Client: Which surface of the target does the binder cover?

Consultant: A strand and its neighbouring loops on a C-type lysozyme inhibitor domain-containing protein from Fluviicola. The binder is a nanobody. All structures and outcomes here are computed, not measured.

Client: Here is the target: MKKNVLALLSILFLFSCGNNDSVFKKNRNMEFNCENDFKVHFKESTTITNSDSTTTISVSVKSKNLNEEYIMQQVRAASGVKYATKDGKFIFWEHQGEFSFGTEDSTYCLCE

And the starting nanobody, numbered sequentially along the chain: EVQLVESGGGLVQAGGSLRLSCVASGIDIDDRYLAWYRQPPGNERDWVATIVGSIKYYADSVKGRFTVSRDNAKNTLYLQMNSLEPEDTATYYCWDLADNIWGQGTLVTVSS

Backbone model:
């Protein structure tokens, strides 16, 4: 007997009803063709509920040897706009109108 | 000049605890991405923990044992290390992603 399926459907309905007031969603998608046949898809999703804001950023990177999705966050930078994984290993960085993907010490590709 | 100075390392028996400090100067740590890394003897630096805003992340190997925190009034980042294991033996570094600045490190030795 799958009683939990009915409870899940009820919970989903209640959550939907409870989140409609003062909800604002903003999505930003950018696609890049980068050096060395890298393809990068940047996705930023922001939800604003009653003056609280939640933003999720994912950077999907594809090449011959890499096919990964990275969850990133915007971080403070000396210049430009920088996004980093939680361990700081991977960086997506806008500086002077150019985007790059790599690490803090090595740029893998420049993107247009 | 931005500087990060670690302290609090030393020799401790397995199962023991240590608290590391990283004092920052030339920057305000309040809204920065700050991380702890460690370098075991003869190995590469490994990510340990990150704090950014109110968000904290941990490597799987230290979850539940280590806690990162900061005191903005003292401009100091902390790493509380509990239930230490010999595998935690390393030089511990703090890192400021925005300026790509590392401290000089503090050695932690965990004996059996």
């Amino acid at each position: 007997m799958k009683k939990n399926v009915l409870a899940l459907l009820s919970i989903l309905f209640l959550f939907s009803c409870g989140n409609n007031d003062s909800v604002f969603k903003k999505n930003r998608n950018m696609e890049f063709n980068c050096e060395n046949d890298f393809k990068v898809h940047f996705k930023e999703s922001t939800t604003i509920t009653n003056s609280d804001s939640t933003t999720t950023i994912s950077v999907s990177v594809k090449s011959k040897n890499l096919n990964e999705e990275y969850i990133m966050q915007q971080v403070r930078a000396a210049s430009g706009v920088k996004y980093a994984t939680k361990d700081g290993k991977f960086i997506f960085w806008e500086h002077q109108g150019e985007f790059s993907f790599g690490t803090e010490d090595s740029t893998y590709c420049l993107c247009e | 000049e931005v500087q990060l100075v670690e302290s609090g390392g030393g020799l401790v028996q397995a199962g023991g605890s240590l608290r590391l400090s990283c004092v920052a100067s030339g920057i305000d740590i309040d809204d920065r991405y700050l991380a702890w890394y460690r370098q075991p003897p003869g190995n590469e630096r490994d990510w340990v923990a990150t704090i950014v805003g109110s968000i904290k992340y941990y490597a799987d190997s230290v979850k539940g044992r280590f806690t990162v925190s900061r005191d903005n009034a003292k401009n100091t980042l902390y790493l509380q290390m509990n239930s230490l294991e010999p595998e935690d033996t390393a030089t511990y570094y703090c890192w400021d992603l925005a300026d790509n600045i590392w401290g000089q490190g503090t050695l932690v030795t965990v004996s059996s």

Where do they meet?

Consultant: The binder's CDR loops reach the target's Gln73 to Arg76 strand, its Thr85 to Gly88 loop, and Glu104 and Asp105. Framework residues Tyr37 and Trp47 also touch that loop. Each variant edits the binder and is compared with the parent, the best design so far.

Client: How do tyrosine 33 to phenylalanine and alanine 98 to asparagine look for binding?

Consultant: Promising: predicted binding improves, making this the parent. In CDR1, Phe33 gives up tyrosine's hydrogen bonds to the target's loop backbone but still packs against Val75, Lys86 and Gly88, adding Asp87. In CDR3, Asn98 hydrogen-bonds to the backbone of target Arg76, where alanine only rested against that residue. Either edit could be responsible.

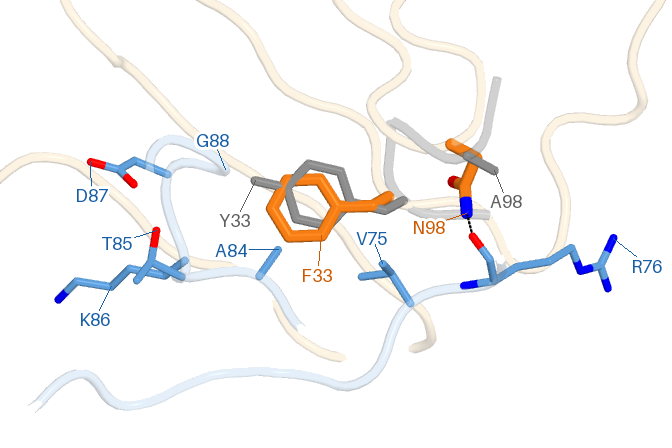
Tyrosine 33 to phenylalanine and alanine 98 to asparagine near target Val75, Arg76 and Lys86, with old side chains gray, new ones orange and target residues blue. The close-ups each come from a single predicted structure, whose polar contacts are dashed; the text follows the consensus of the predictions, so the two can differ.

Client: With phenylalanine 33 to histidine and isoleucine 55 to serine, is binding weaker or stronger?

Consultant: Much weaker, the prediction says, with no reliable placement on the target. Ile55 in CDR2 only grazes target Gln73, so I suspect the smaller, more polar histidine, which may replace Phe33's packing poorly.

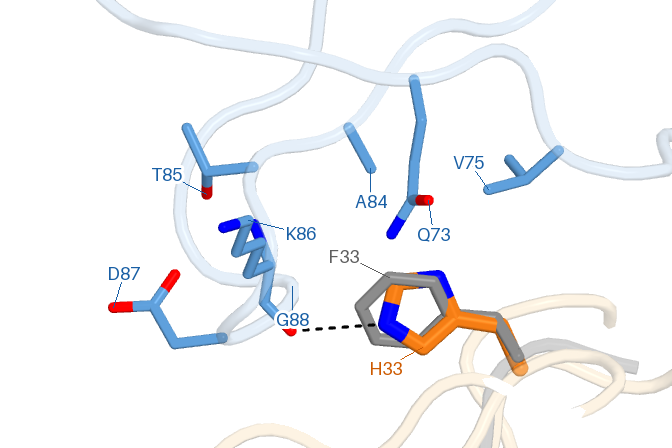
Phenylalanine 33 to histidine beside target Val75, Lys86 and Gly88.

Client: Do valine 52 to leucine and lysine 56 to leucine make a better binder?

Consultant: Yes, by prediction, and both carry forward. In CDR2, Leu52 lies against target Gln73 as valine does, perhaps fitting more snugly. Position 56 has no lasting target contact either way. The contacts alone don't explain the gain.

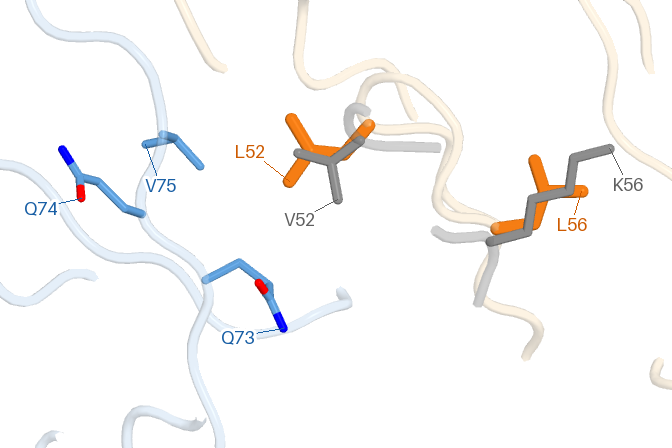
Valine 52 to leucine and lysine 56 to leucine, with target Gln73 to Val75.

Client: Would tyrosine 57 to aspartate with tryptophan 95 to arginine bind less well than the parent?

Consultant: Yes, far less well in the model, which finds no convincing complex. In the parent, CDR2's Tyr57 hydrogen-bonds to target Gln73 and lies against Lys86, while CDR3's Trp95 covers Gly88 and Glu104. The new charges might seem to complement Lys86 and Glu104, but probably cannot replace broad aromatic surfaces.

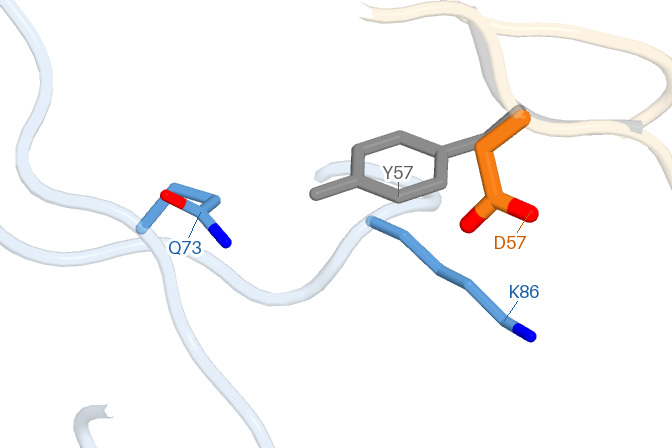
Tyrosine 57 to aspartate, overlaid on the parent's pose near target Gln73 and Lys86.

Client: Could tryptophan 95 to histidine and asparagine 100 to lysine cost the binder some grip?

Consultant: Yes, the predicted grip loosens sharply, leaving the pose uncertain. Histidine offers less surface than Trp95 for target Gly88 and Glu104. Lysine replaces a compact CDR3 amide that touches Glu104 and hydrogen-bonds to Asp105. Either loss could matter.

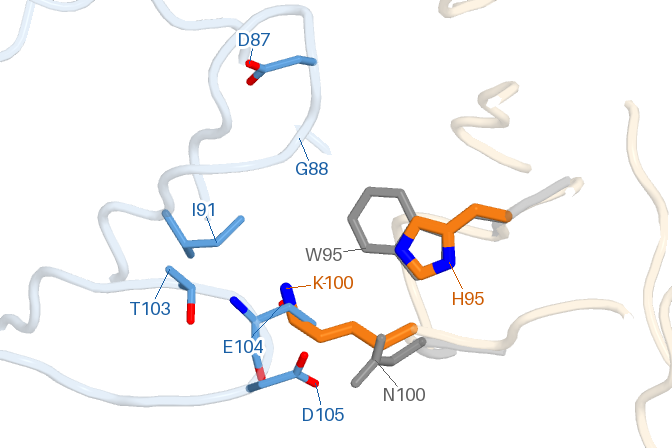
Tryptophan 95 to histidine and asparagine 100 to lysine, overlaid on the parent's pose near target Gly88, Glu104 and Asp105.

Client: How do leucine 52 to phenylalanine and leucine 97 to valine look?

Consultant: Very poor; computed binding deteriorates and no pose is dependable. The parent's Leu52 meets target Gln73, and Leu97 in CDR3 meets Gly88. A ring may crowd the first site, or valine may fall short of the second.

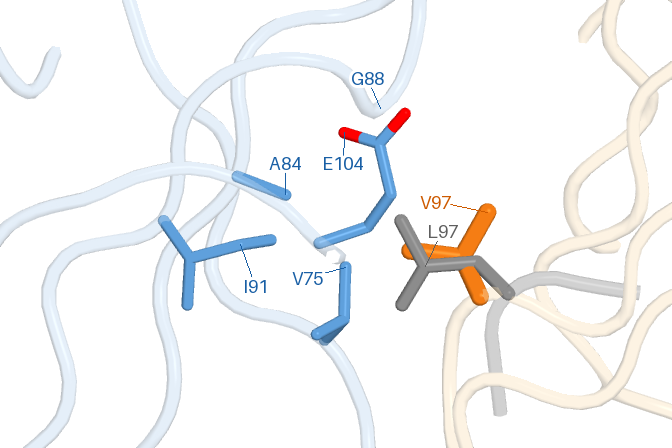
Leucine 97 to valine among target Val75, Ala84, Gly88 and Ile91.

Client: Would tyrosine 57 to serine with leucine 97 to proline bind weaker or stronger?

Consultant: Far weaker, most likely, as the model cannot settle on a placement. Serine lacks the ring that lies against target Gln73 and Lys86. Proline removes leucine's reach toward Gly88 and restricts the backbone, possibly distorting CDR3.

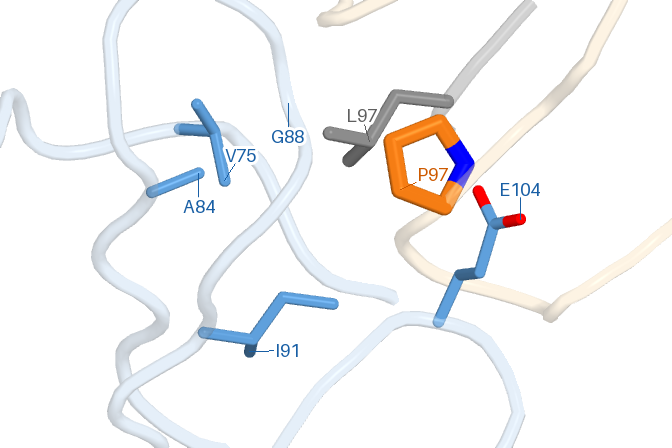
Leucine 97 to proline near target Val75, Gly88 and Ile91.

Client: Do isoleucine 55 to methionine and asparagine 100 to arginine improve the binder?

Consultant: No, it is predicted to be much worse, without a trustworthy pose. Ile55 has little contact to lose, whereas Asn100 engages target Glu104 and Asp105. As with lysine, a long positive side chain may not fit there despite the acidic neighbours, though neither edit appears alone.

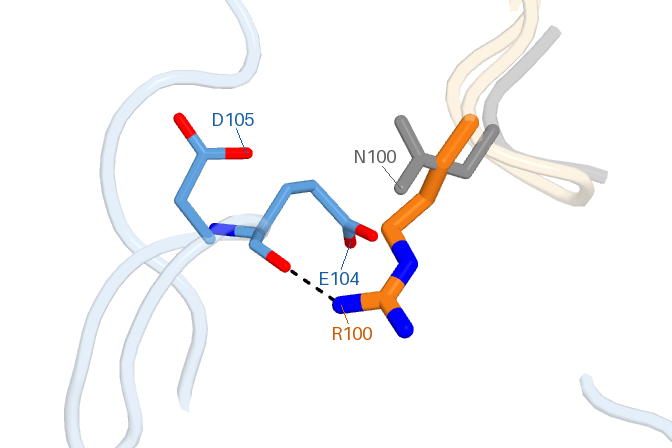
Asparagine 100 to arginine beside target Glu104 and Asp105.

Client: Would phenylalanine 33 to glutamine with leucine 52 to phenylalanine bind less well?

Consultant: Yes, far less well by prediction, and the placement is unclear. Glutamine puts a flexible polar group where a ring packs against target Val75 and the Lys86 loop. Phe52 again adds bulk where leucine meets Gln73, so both are suspects.

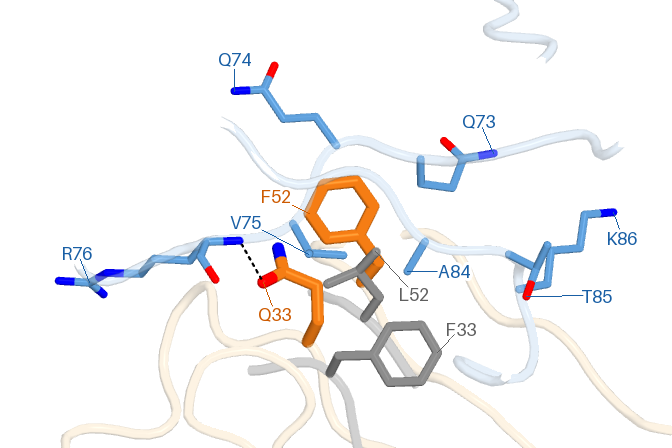
Phenylalanine 33 to glutamine and leucine 52 to phenylalanine near target Gln73, Val75 and Lys86.

Client: Could isoleucine 55 to lysine and tyrosine 57 to tryptophan cost some grip?

Consultant: No, the modelled grip tightens, and this becomes the parent. Lys55 hydrogen-bonds to target Gln73, which isoleucine only brushes. Trp57 loses tyrosine's bond to Gln73 but keeps the packing against it and Lys86. Elsewhere, the binder's Leu97 gains contact with Val75 and Lys82, including a hydrogen bond from its backbone to Lys82, while Asn100 releases Asp105. The benefit may therefore extend beyond the edited sites.

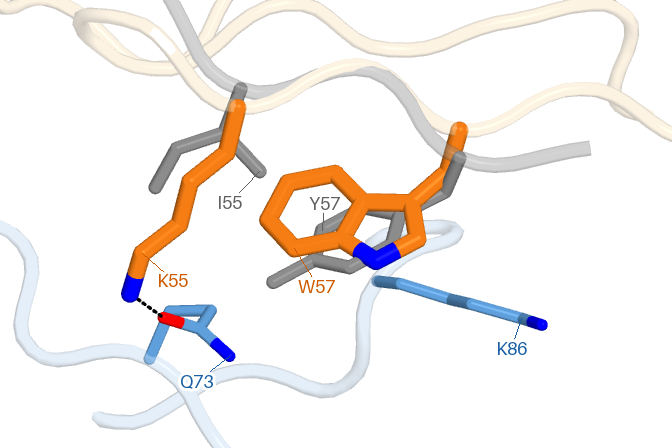
Isoleucine 55 to lysine and tyrosine 57 to tryptophan beside target Gln73 and Lys86.

Client: How do lysine 55 to arginine and aspartate 99 to glutamate look for binding?

Consultant: Poor; predicted binding deteriorates. Arg55 still bonds to target Gln73, while Glu99 in CDR3 loses aspartate's faint touch on Ala78. Asn100 regains its bond to Asp105, but Leu97 loses its hold on Val75 and Lys82, which may explain the decline.

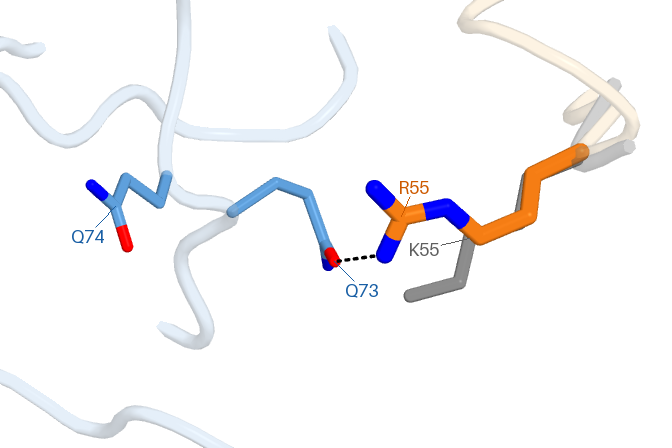
Lysine 55 to arginine near target Gln73 and Gln74.

Client: With lysine 55 to leucine and aspartate 99 to methionine, is binding weaker or stronger?

Consultant: Much weaker in the model, and the binder shifts position. Leu55 cannot make lysine's hydrogen bond to target Gln73 and instead meets Asn36 and Phe38. Met99 finds no stable partner. The binder's Trp95 leaves Glu104, and Leu97 loses Val75 and its bond to Lys82, so the new contacts apparently fail to compensate.

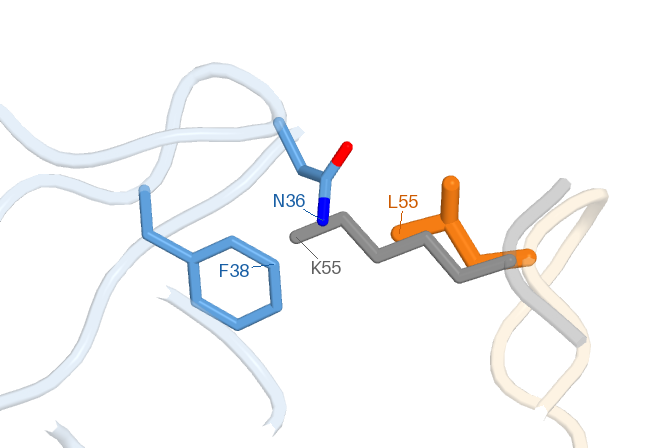
Lysine 55 to leucine near target Asn36 and Phe38, with the parent overlaid on the variant's pose.

Client: Do phenylalanine 33 to glutamine and aspartate 99 to glutamate make a better binder?

Consultant: No, a far worse one by prediction, with no credible pose. Asp99 hardly reaches target Ala78, and the earlier Glu99 variant still docks. That points toward losing Phe33's packing on Val75 and the Lys86 loop.

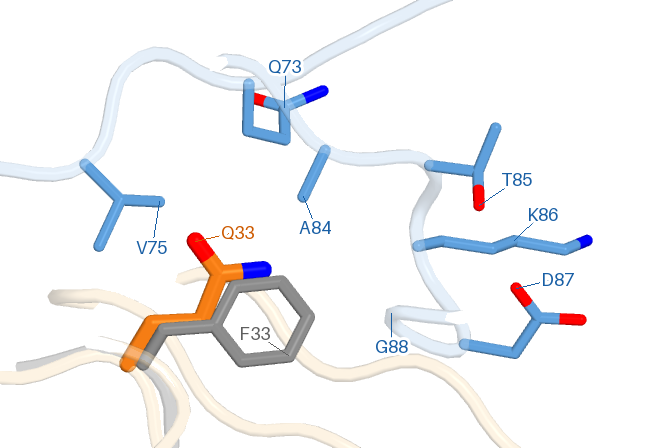
Phenylalanine 33 to glutamine, overlaid on the parent's pose near target Val75, Lys86 and Gly88.

Client: Would leucine 97 to phenylalanine with aspartate 99 to tyrosine bind less well?

Consultant: Yes, the expected loss is large and the pose unresolved. In this parent, Leu97 nestles among target Val75, Lys82, Ala84, Gly88 and Ile91. That largely nonpolar pocket may be too tight for phenylalanine, though tyrosine's bulk near Ala78 could also interfere.

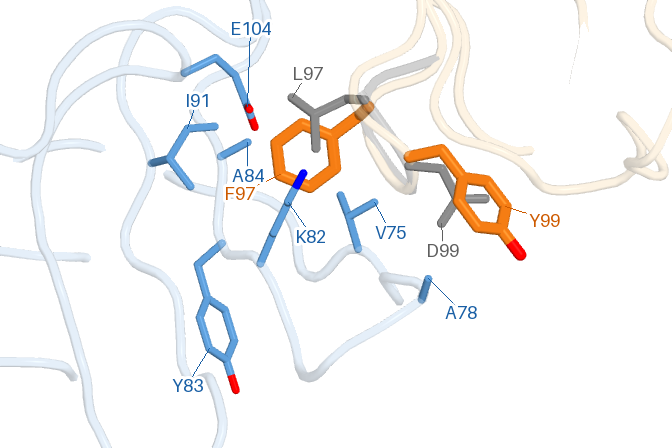
Leucine 97 to phenylalanine and aspartate 99 to tyrosine, overlaid on the parent's pose near target Val75, Ala78, Lys82 and Ile91.

Client: Could leucine 97 to methionine and asparagine 98 to aspartate loosen the grip?

Consultant: Yes, severely, in the prediction, and no placement is convincing. Methionine is nonpolar but lacks leucine's branched shape for the pocket. Asn98 touches target Val75 and bonds to Arg76's backbone; aspartate cannot donate a side-chain hydrogen bond, which may matter more than its attraction to arginine.

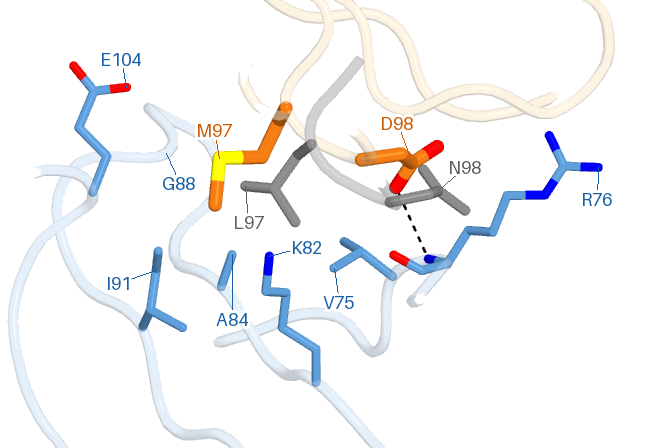
Leucine 97 to methionine and asparagine 98 to aspartate near target Val75, Arg76, Lys82 and Ile91.

Client: How do leucine 52 to phenylalanine and aspartate 99 to arginine look?

Consultant: Very poor; modelled binding falls away, with no dependable pose. Every Phe52 variant fares this way, suggesting limited room at target Gln73. However, reversing the charge near Ala78, on a stretch flanked by Arg76 and Lys82, could also hurt.

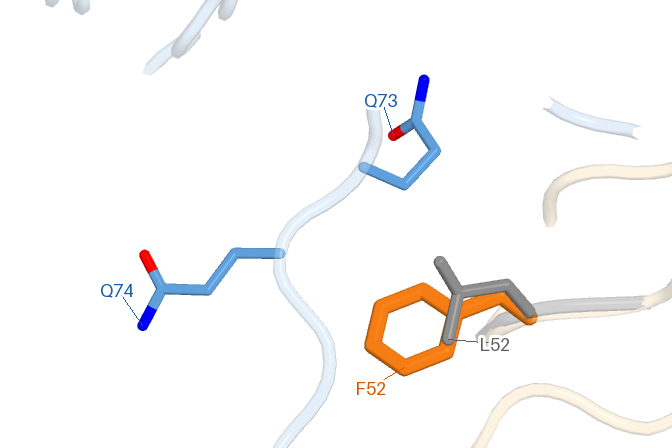
Leucine 52 to phenylalanine, overlaid on the parent's pose beside target Gln73 and Gln74.

Client: Would tryptophan 57 to aspartate with asparagine 100 to tyrosine bind weaker or stronger?

Consultant: Far weaker, by prediction, with the placement uncertain. Aspartate removes the ring lying against target Gln73 and Lys86, while tyrosine replaces the small amide that now bonds to Glu104. Lost packing and crowding are both plausible.

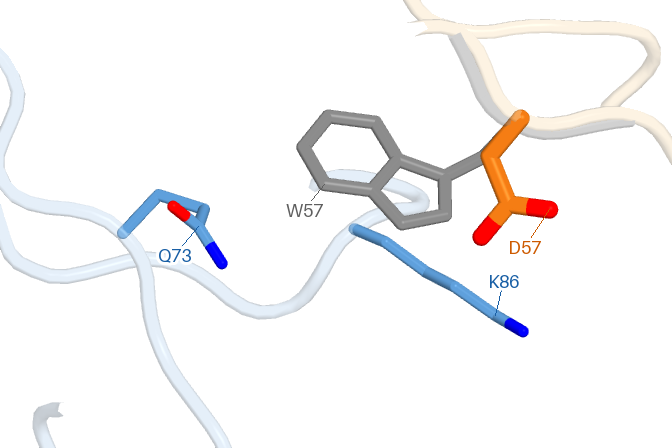
Tryptophan 57 to aspartate, overlaid on the parent's pose near target Gln73 and Lys86.

Client: Which design is best overall?

Consultant: The one carrying Phe33, Leu52, Lys55, Leu56, Trp57 and Asn98. It is predicted to bind far better than the start, with a confidently modelled interface: EVQLVESGGGLVQAGGSLRLSCVASGIDIDDRFLAWYRQPPGNERDWVATILGSKLWYADSVKGRFTVSRDNAKNTLYLQMNSLEPEDTATYYCWDLNDNIWGQGTLVTVSS

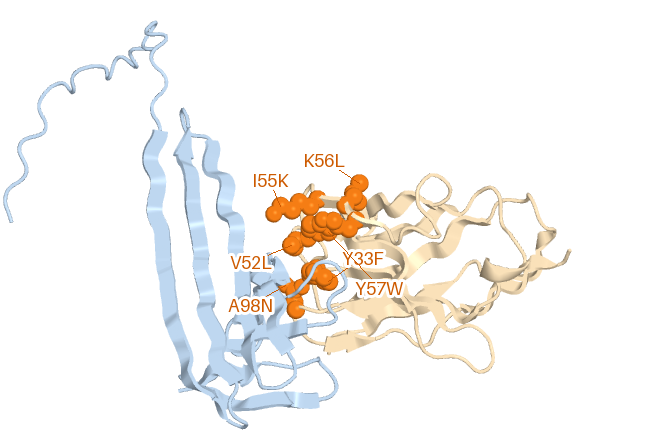
The whole final complex, with the target pale blue, the binder pale orange and side chains differing from the start as orange spheres.

Client: So what does this target want from a binder?

Consultant: The predictions favor aromatic packing around the target's Lys86 to Gly88 loop, from binder Phe33, Trp47, Trp57 and Trp95, with Tyr37 and Thr50 hydrogen-bonding to its backbone. They favor leucine at 97 for the pocket by target Val75 and Ile91. Target Gln73 suits a medium aliphatic side chain at 52 and lysine at 55. Compact amides at 98 and 100 bond to the target's Arg76 backbone and Glu104.

They disfavor trading the rings at 33, 57 or 95 for smaller polar or charged groups, placing phenylalanine at 52, enlarging 100, or replacing Leu97 or Asp99. A complementary charge appears to be no substitute for fit. Because the edits come in pairs, each single-position preference remains an inference.